# Shaping a minibinder against holo-[acyl-carrier-protein] synthase

A phenylalanine set among arginines marked the largely helical binding site on the target, holo-[acyl-carrier-protein] synthase from Pseudomonadota. The binder was a 70-residue miniprotein. All structures and outcomes described here were computed, and none was measured experimentally.

Target sequence: MIIGLGSDLCNIERIQASLDRFGERFENRVFTDVERAKAARRPFTRAGTYAKRFAAKEAFSKAVGTGFKRGVFMKDIGVVNAPSGAPTLALTGGAAERLAAMIPPGHTAHIHLTLTDDHPWAQAFVIIEAIKD

Starting binder sequence: DLMETLLDLMAEYLGGEGILIFFELVDEMEEMNADELFDKIDEIAAESKASEKTKEKFVKAMKEAVEEAQ

In silico complex, binder last:
């Protein structure tokens, strides 16, 4: 059963401006090491890669119905690739705790993530599905 | 540390938009005195799409954090 749904649009140009002004200060506050490594692989699309990750974190926060905690919450929601190559979320800290609290007894959460962009917009959709064990 | 607290509050009440606004303004806010910060907080709230109830809580929490740092 679907227990959460969220989406977000992120303006890539705003991400680029924050990267230009603050560099690693902005990166370290918002993005995981895995996400930073992914963005670094293709310098031409780096801001777009980050913007999709930003949108994913925001979409997840909407799907669970909570606000963020002190920037650490943003890093608690990490975009990773499954073995299939498909994007998904790796959750830590407060994000993992919130998701666990939503899961009905005898169920496992499955997170569905899709990312797209059409400059200057990056978009993410998150569906949280509880699947009976 | 005041700026970390303000970032957390902007994220909590204003979401991803709050985070982007914080990074757009943080250098300016670090140079502001308390009165200037109060005015900036009111401007941020006035321009937000959040509900009036959320804006009131946001403004109160932000201004309390500034006062505690004095």
């Amino acid at each position: 059963m679907i227990i959460g749904l969220g989406s977000d649009l992120c303006n890539i140009e705003r991400i680029q401006a924050s990267l230009d002004r603050f560099g690693e200060r902005f990166e370290n506050r918002v993005f995981t090491d895995v996400e930073r490594a992914k963005a670094a692989r293709r310098p031409f699309t780096r801001a777009g890669t980050y913007a999709k990750r930003f949108a994913a974190k925001e979409a997840f926060s909407k799907a669970v119905g909570t606000g963020f905690k002190r920037g650490v919450f943003m890093k608690d929601i990490g975009v990773v690739n499954a073995p299939s190559g498909a994007p998904t979320l790796a959750l830590t800290g407060g994000a993992a705790e919130r998701l666990a609290a939503m899961i009905p007894p005898g169920h496992t959460a499955h997170i569905h993530l899709t990312l797209t962009d059409d400059h200057p917009w990056a978009q993410a959709f998150v569906i949280i599905e509880a699947i009976k064990d | 540390d005041l700026m970390e607290t303000l970032l957390d509050l902007m994220a909590e009440y204003l979401g991803g938009e709050g985070i982007l606004i914080f990074f757009e303004l943080v250098d300016e806010m670090e140079e502001m005195n308390a009165d200037e910060l109060f005015d900036k907080i009111d401007e941020i709230a006035a321009e937000s799409k959040a509900s009036e109830k959320t804006k009131e809580k946001f403004v109160k929490a932000m201004k309390e954090a500034v006062e505690e740092a004095q």

That phenylalanine, target F22, lay against F23, V26 and D27 of the binder's second helix. On the same helix, I19 and L20 met target F54, while acidic side chains paired with target R14, R21 and R25. The binder's first helix reached target R29. Each variant was made by mutating the working design, the best binder up to that point.

## Variant 1: F23->M and D27->N

Benchmarked against the starting design, the variant with F23->M and D27->N ranked lower for predicted binding. Binder F23 had rested against target F22, F26 and R29, and binder D27 had formed a salt bridge with target R21. The mutations removed an aromatic ring and a charge together, and the variant could not be placed reliably on the target. Neither was kept.

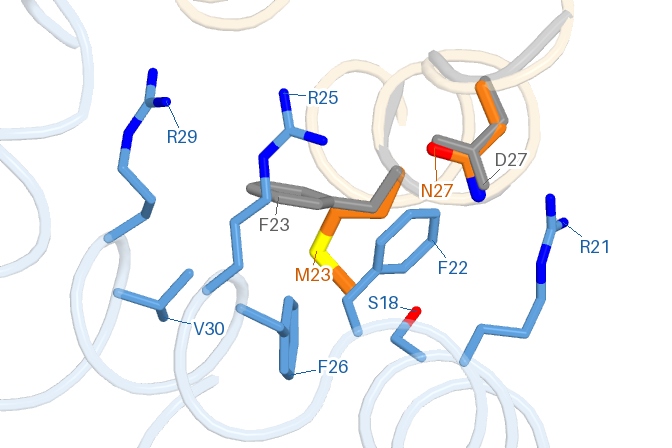
F23->M and D27->N overlaid on the earlier pose near target R21, F22, F26 and R29, with old side chains gray, new ones orange and target residues blue. In every panel, a dashed line is a polar contact in that particular model; the description keeps to bonds found in a majority of the models.

## Variant 2: L20->E

L20->E seemed to hurt predicted binding severely. The leucine had packed against target R14 and F54. Although glutamate can pair with arginine, putting a charge against a phenylalanine probably cost more than such a pair could repay. No dependable pose emerged, and leucine stayed.

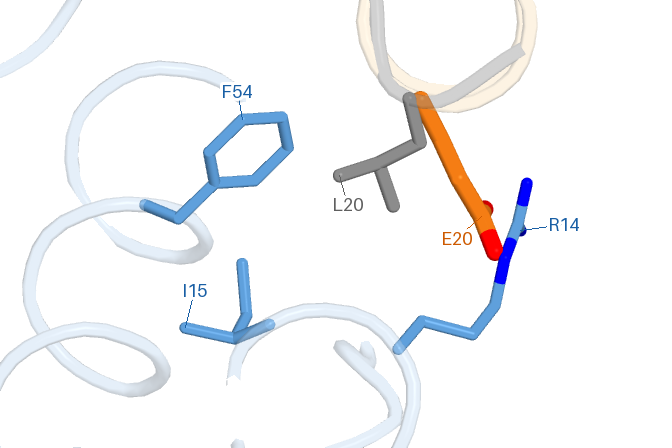
L20->E overlaid on the earlier pose beside target R14, I15 and F54.

## Variant 3: V26->L

The predicted change in binding for V26->L was an increase. Valine in the second helix had touched only target F22, whereas leucine also reached target R25. An arginine has a hydrocarbon stem beneath its charged tip, so a longer nonpolar side chain could plausibly pack against both residues. This variant became the working design.

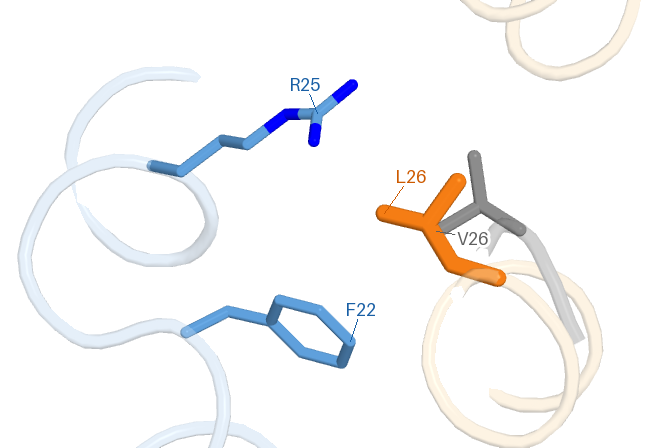
V26->L beside target F22 and R25.

## Variant 4: E12->R and G16->S

Compared with the working design, the variant with E12->R and G16->S ranked lower for modelled binding and was dropped. Binder position 12 only grazed target F68 and K69, before and after. Serine at position 16 kept the backbone hydrogen bond to target E58 and added packing against target F54 and E58. These contacts did not explain the decline.

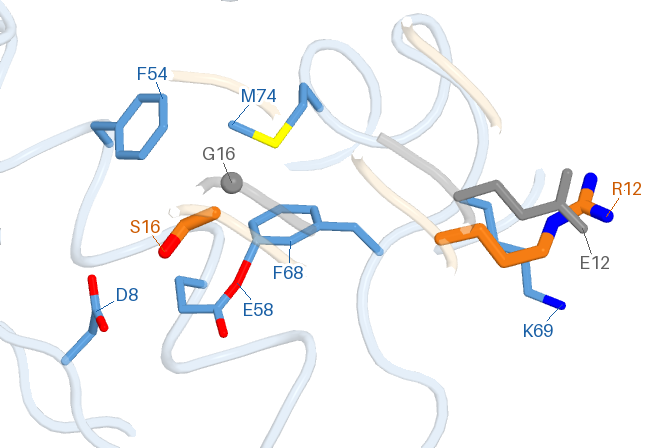
G16->S and E12->R near target F54, E58, F68 and K69.

## Variant 5: E12->I, E24->M and L26->F

Together, E12->I, E24->M and L26->F appeared to weaken predicted binding greatly and were discarded. Binder E12 had been peripheral, but methionine could not replace the salt bridge from binder E24 to target R14, and phenylalanine may have crowded target F22 and R25. Without a trustworthy pose, the effects could not be separated.

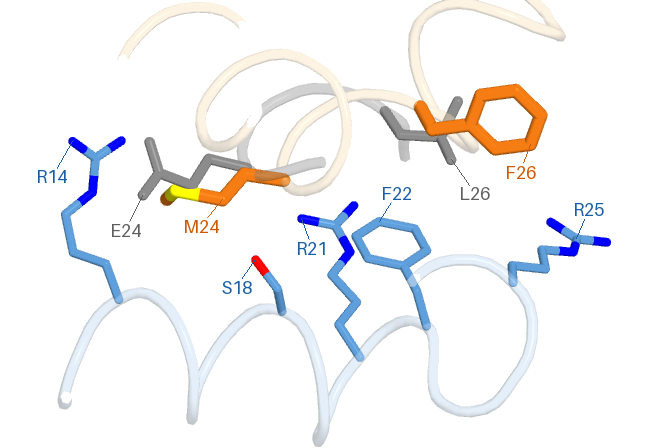
L26->F and E24->M near target R14, R21, F22 and R25.

## Variant 6: I19->V, L20->E and I21->D

The computed effect of I19->V, L20->E and I21->D was a large decrease in binding, and none was retained. In the working design, I19 lay against target M74, L20 met target R14, F26 and F54, and I21 skimmed target R14. The variant's placement was uncertain. Because L20->E had been very damaging alone, the result said little about its companions.

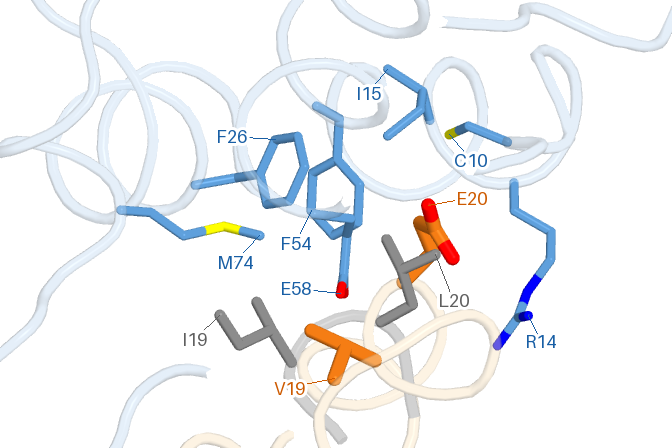
L20->E and I19->V overlaid on the earlier pose near target R14, F26, F54 and M74.

## Variant 7: L7->E, D8->Y and G16->D

Set against the working design, the variant with L7->E, D8->Y and G16->D ranked far lower for predicted binding. In the first helix, L7 had packed against target R29 and D8 had paired with its charge. The mutations may have disturbed both contacts, while aspartate at position 16 risked repulsion from target E58. No reliable complex was available to check either idea, and the variant was dropped.

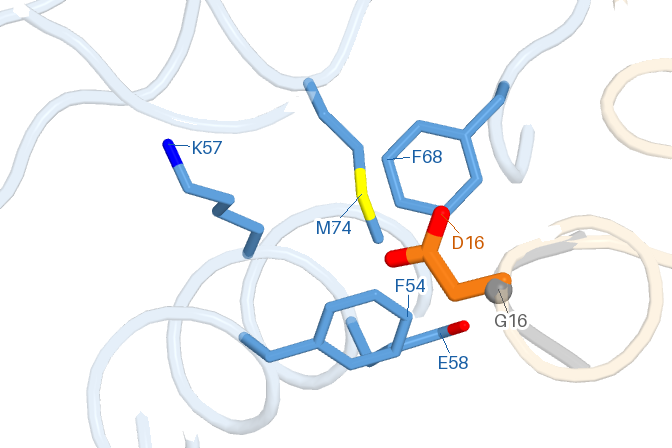
G16->D overlaid on the earlier pose near target F54, K57 and E58.

## Variant 8: G15->Y and L20->V

G15->Y with L20->V seemed to reduce modelled binding sharply, and neither was kept. Binder G15 sat in a loop, just brushing target E58 and F68. Tyrosine may have strained a turn suited to glycine, or valine may have fallen short of leucine's contacts with target R14, F26 and F54. The pose remained unresolved.

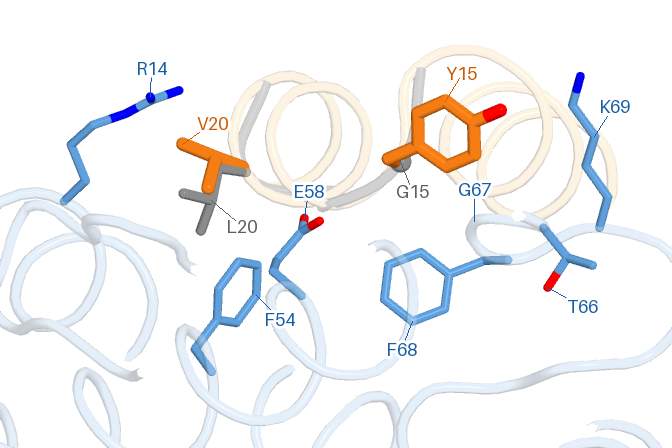
L20->V and G15->Y overlaid on the earlier pose near target R14, F54, E58 and F68.

## Variant 9: E17->W

For E17->W, the predicted result was a decrease in binding. Glutamate, early in the second helix, had formed a salt bridge with target R14, whereas tryptophan made only glancing contact with it. The large ring apparently offered too little to replace the charge pair, so glutamate stayed.

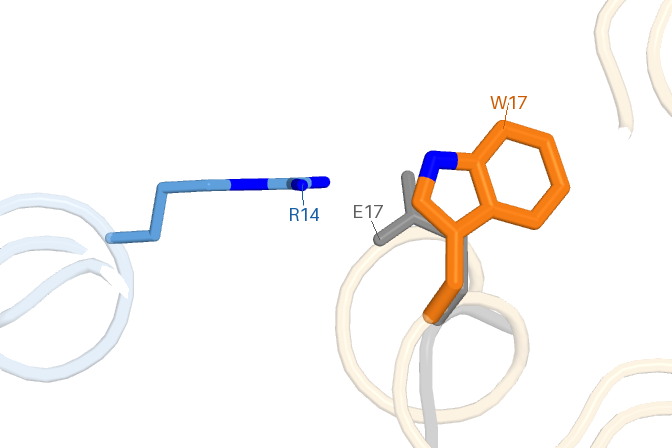
E17->W beside target R14.

## Variant 10: L20->F, F23->V and L26->H

Relative to the working design, the variant with L20->F, F23->V and L26->H ranked far lower for computed binding and was discarded. Binder position 20 exchanged target F26 for I15. Position 23 kept target F22 and gained S18 but lost R25, F26 and R29, and position 26 also lost target R25. Binder E24 gave up its backbone hydrogen bond to target R21, suggesting that the redistributed bulk had shifted the second helix.

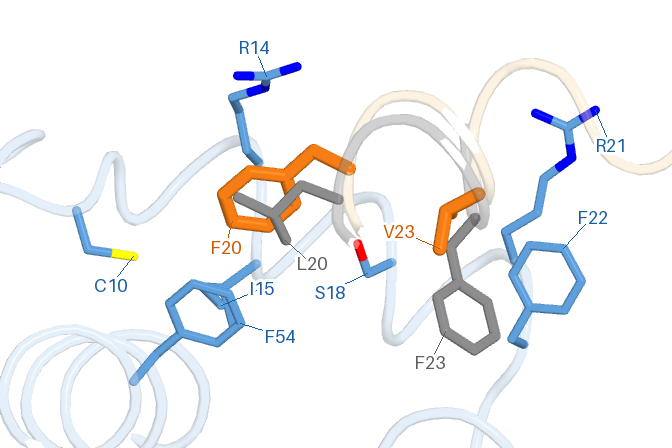
F23->V and L20->F near target I15, S18, F22 and F54.

## Variant 11: I21->Y and E24->D

I21->Y with E24->D appeared to hurt predicted binding, and both were dropped. Binder position 21 still hardly met target R14. The shorter aspartate preserved the salt bridge to target R14 and the backbone hydrogen bond to target R21, and binder I19 gained contact with target F68. Nothing in these contacts accounted for the loss.

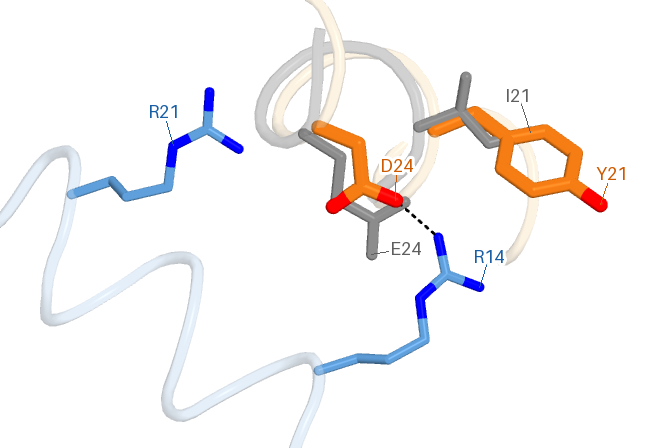
E24->D and I21->Y beside target R14 and R21.

## Variant 12: D27->K

The expected change in binding for D27->K was essentially none. Lysine still packed against target F22, but the salt bridge with target R21 gave way to two neighboring positive charges. That bridge apparently contributed little, perhaps because water screened the charges. The working design retained aspartate.

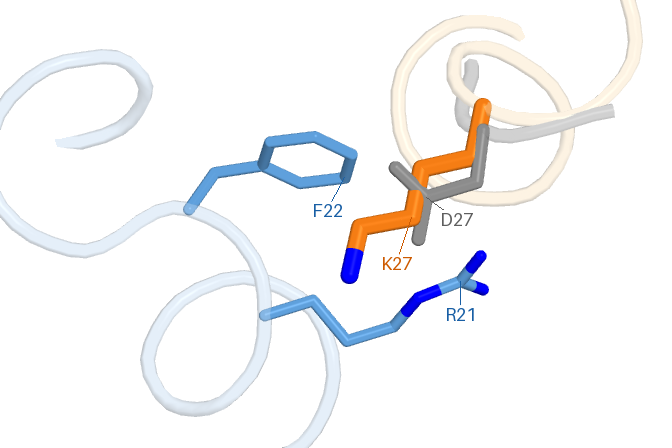
D27->K beside target R21 and F22.

## Variant 13: I19->R

Benchmarked against the working design, the I19->R variant ranked far lower for predicted binding. Isoleucine had rested on target M74, near target F54. A long, charged side chain probably suited this nonpolar patch poorly, though no credible pose was obtained. Isoleucine stayed.

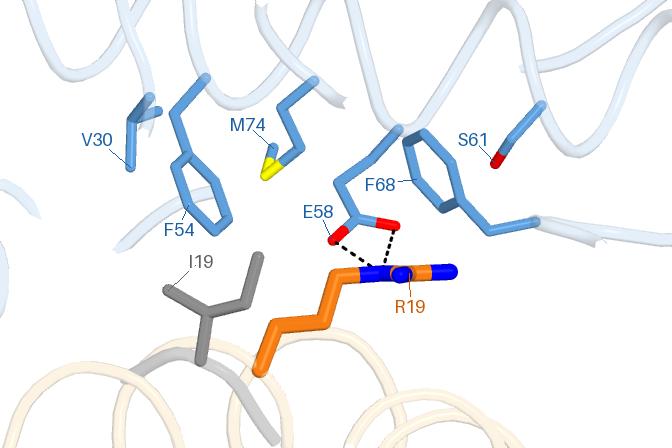
I19->R among target V30, F54, F68 and M74.

## Variant 14: E24->Q

E24->Q seemed to weaken modelled binding and was not kept. Glutamine preserved the backbone hydrogen bond to target R21 but lost the salt bridge to target R14. Since the two side chains are nearly the same size, the comparison pointed to the value of the negative charge.

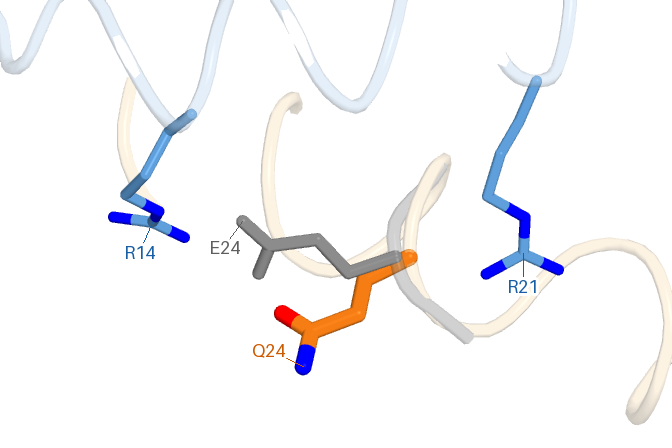
E24->Q beside target R14 and R21.

## Variant 15: F23->I

The computed change in binding for F23->I was a steep decrease. The ring had spanned target F22, R25, F26 and R29, and the variant found no convincing placement. Isoleucine is also nonpolar, so the reach and flat shape of the ring probably mattered. Phenylalanine was retained.

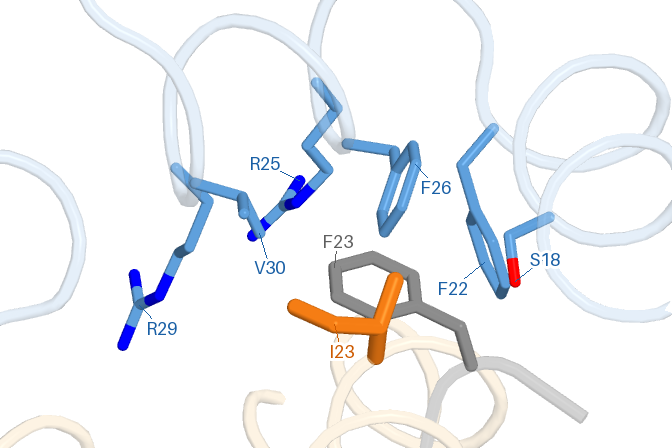
F23->I among target F22, R25, F26 and R29.

## Variant 16: E12->Q

Compared with the working design, the E12->Q variant ranked about equally for predicted binding. Both side chains only skirted target F68 and K69, suggesting that this first-helix position did not need its negative charge. The working design was unchanged.

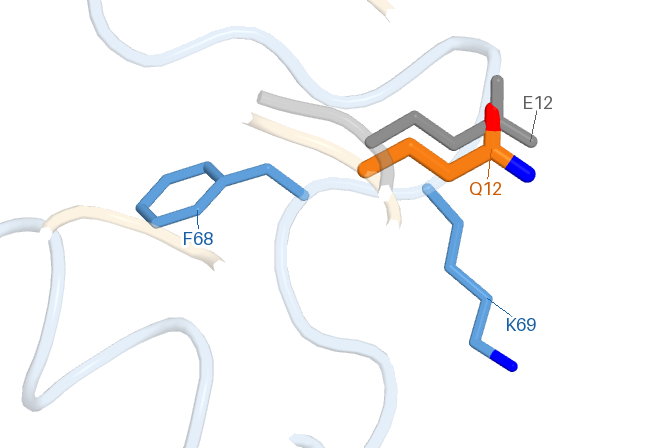
E12->Q beside target F68 and K69.

## Variant 17: E4->D and A11->Q

E4->D with A11->Q seemed to help predicted binding. Binder E4 had lacked a stable partner in the working design, whereas aspartate formed a salt bridge with target R25. Binder A11 had scarcely reached target F68, but the longer glutamine packed against it and hydrogen-bonded to target R29 and the backbone of target V72. Either mutation could have anchored the first helix better, and both were carried forward.

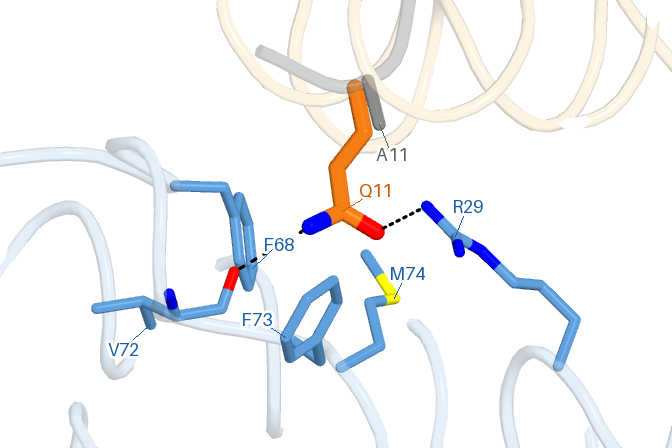
A11->Q near target R29, F68, V72 and M74.

## Variant 18: G16->M, I19->V and F23->Y

The modelled effect of G16->M, I19->V and F23->Y was an increase in binding, and all three entered the working design. Methionine kept the backbone hydrogen bond to target E58 and packed against target F54, K57, E58, F68 and M74. Valine preserved contact with target F54 and M74, while tyrosine held target F22 and F26 but lost R25 and R29. Elsewhere, binder Q11 gained target M74 and binder L20 lost target F26.

Methionine plausibly filled space that the short, polar serine and aspartate could not, but no variant isolated its contribution.

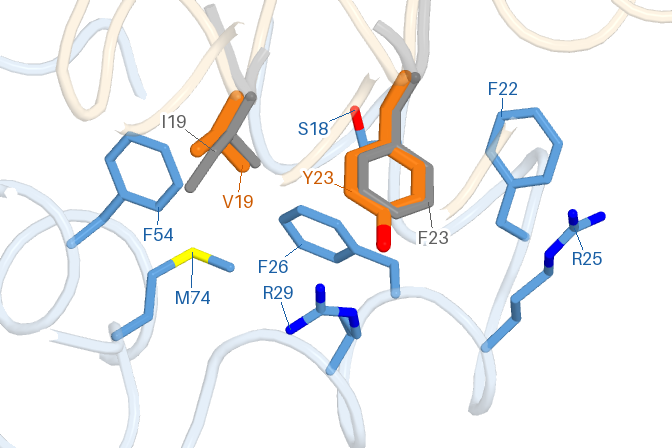
F23->Y and I19->V near target F22, F26, F54 and M74.

## Variant 19: Q11->V

Set against the working design, the Q11->V variant ranked higher for predicted binding and was adopted. Valine kept the packing against target F68 and M74 while giving up the hydrogen bond to the backbone of target V72. A compact nonpolar group may have suited these neighbors better, since one hydrogen bond does not always repay the cost of removing an amide from water.

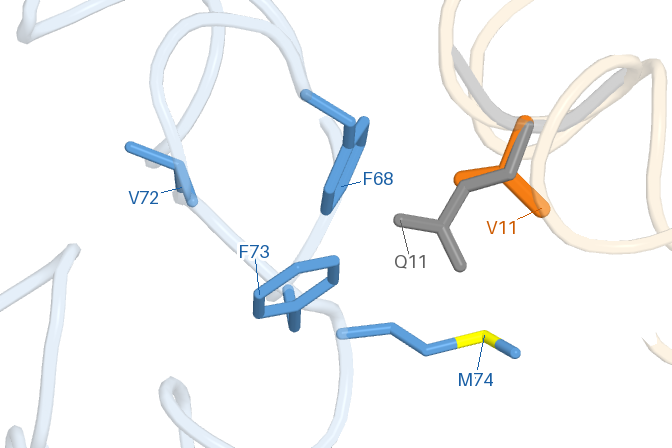
Q11->V near target F68, V72 and M74.

## The resulting design

Variant 19 was the best design overall and ranked far above the start for predicted binding. It carried E4->D, A11->V, G16->M, I19->V, F23->Y and V26->L.

Final binder sequence: DLMDTLLDLMVEYLGMEGVLIFYELLDEMEEMNADELFDKIDEIAAESKASEKTKEKFVKAMKEAVEEAQ

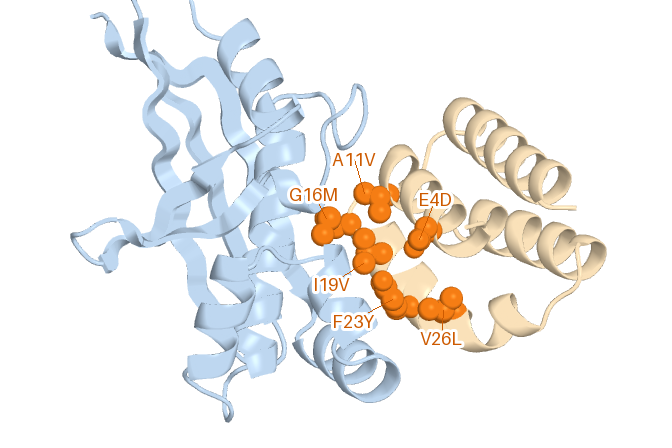
The final complex, with the target pale blue, the binder pale orange and side chains that differ from the start as orange spheres.

## What the target asked of a binder

The predictions favored a nonpolar face on the binder's second helix, with leucine at position 20 against target R14 and F54, an aromatic ring at 23 against target F22 and F26, and leucine at 26 against target F22 and R25. Around target F54, F68 and M74, they favored valine at binder position 11 and accepted isoleucine or valine at 19. Methionine at 16 was favored as part of a combination.

Along the edge of this face, the predictions preferred glutamates at binder positions 17 and 24, both paired with target R14. Binder D4 and D8 ended up paired with target R29, and E30 with target R25, though none was tested alone. Negative charge mattered little at binder positions 12 and 27. The clearest changes to avoid, for predicted binding, were putting a charge at 19 or 20, removing the ring at 23, and giving up either salt bridge to target R14.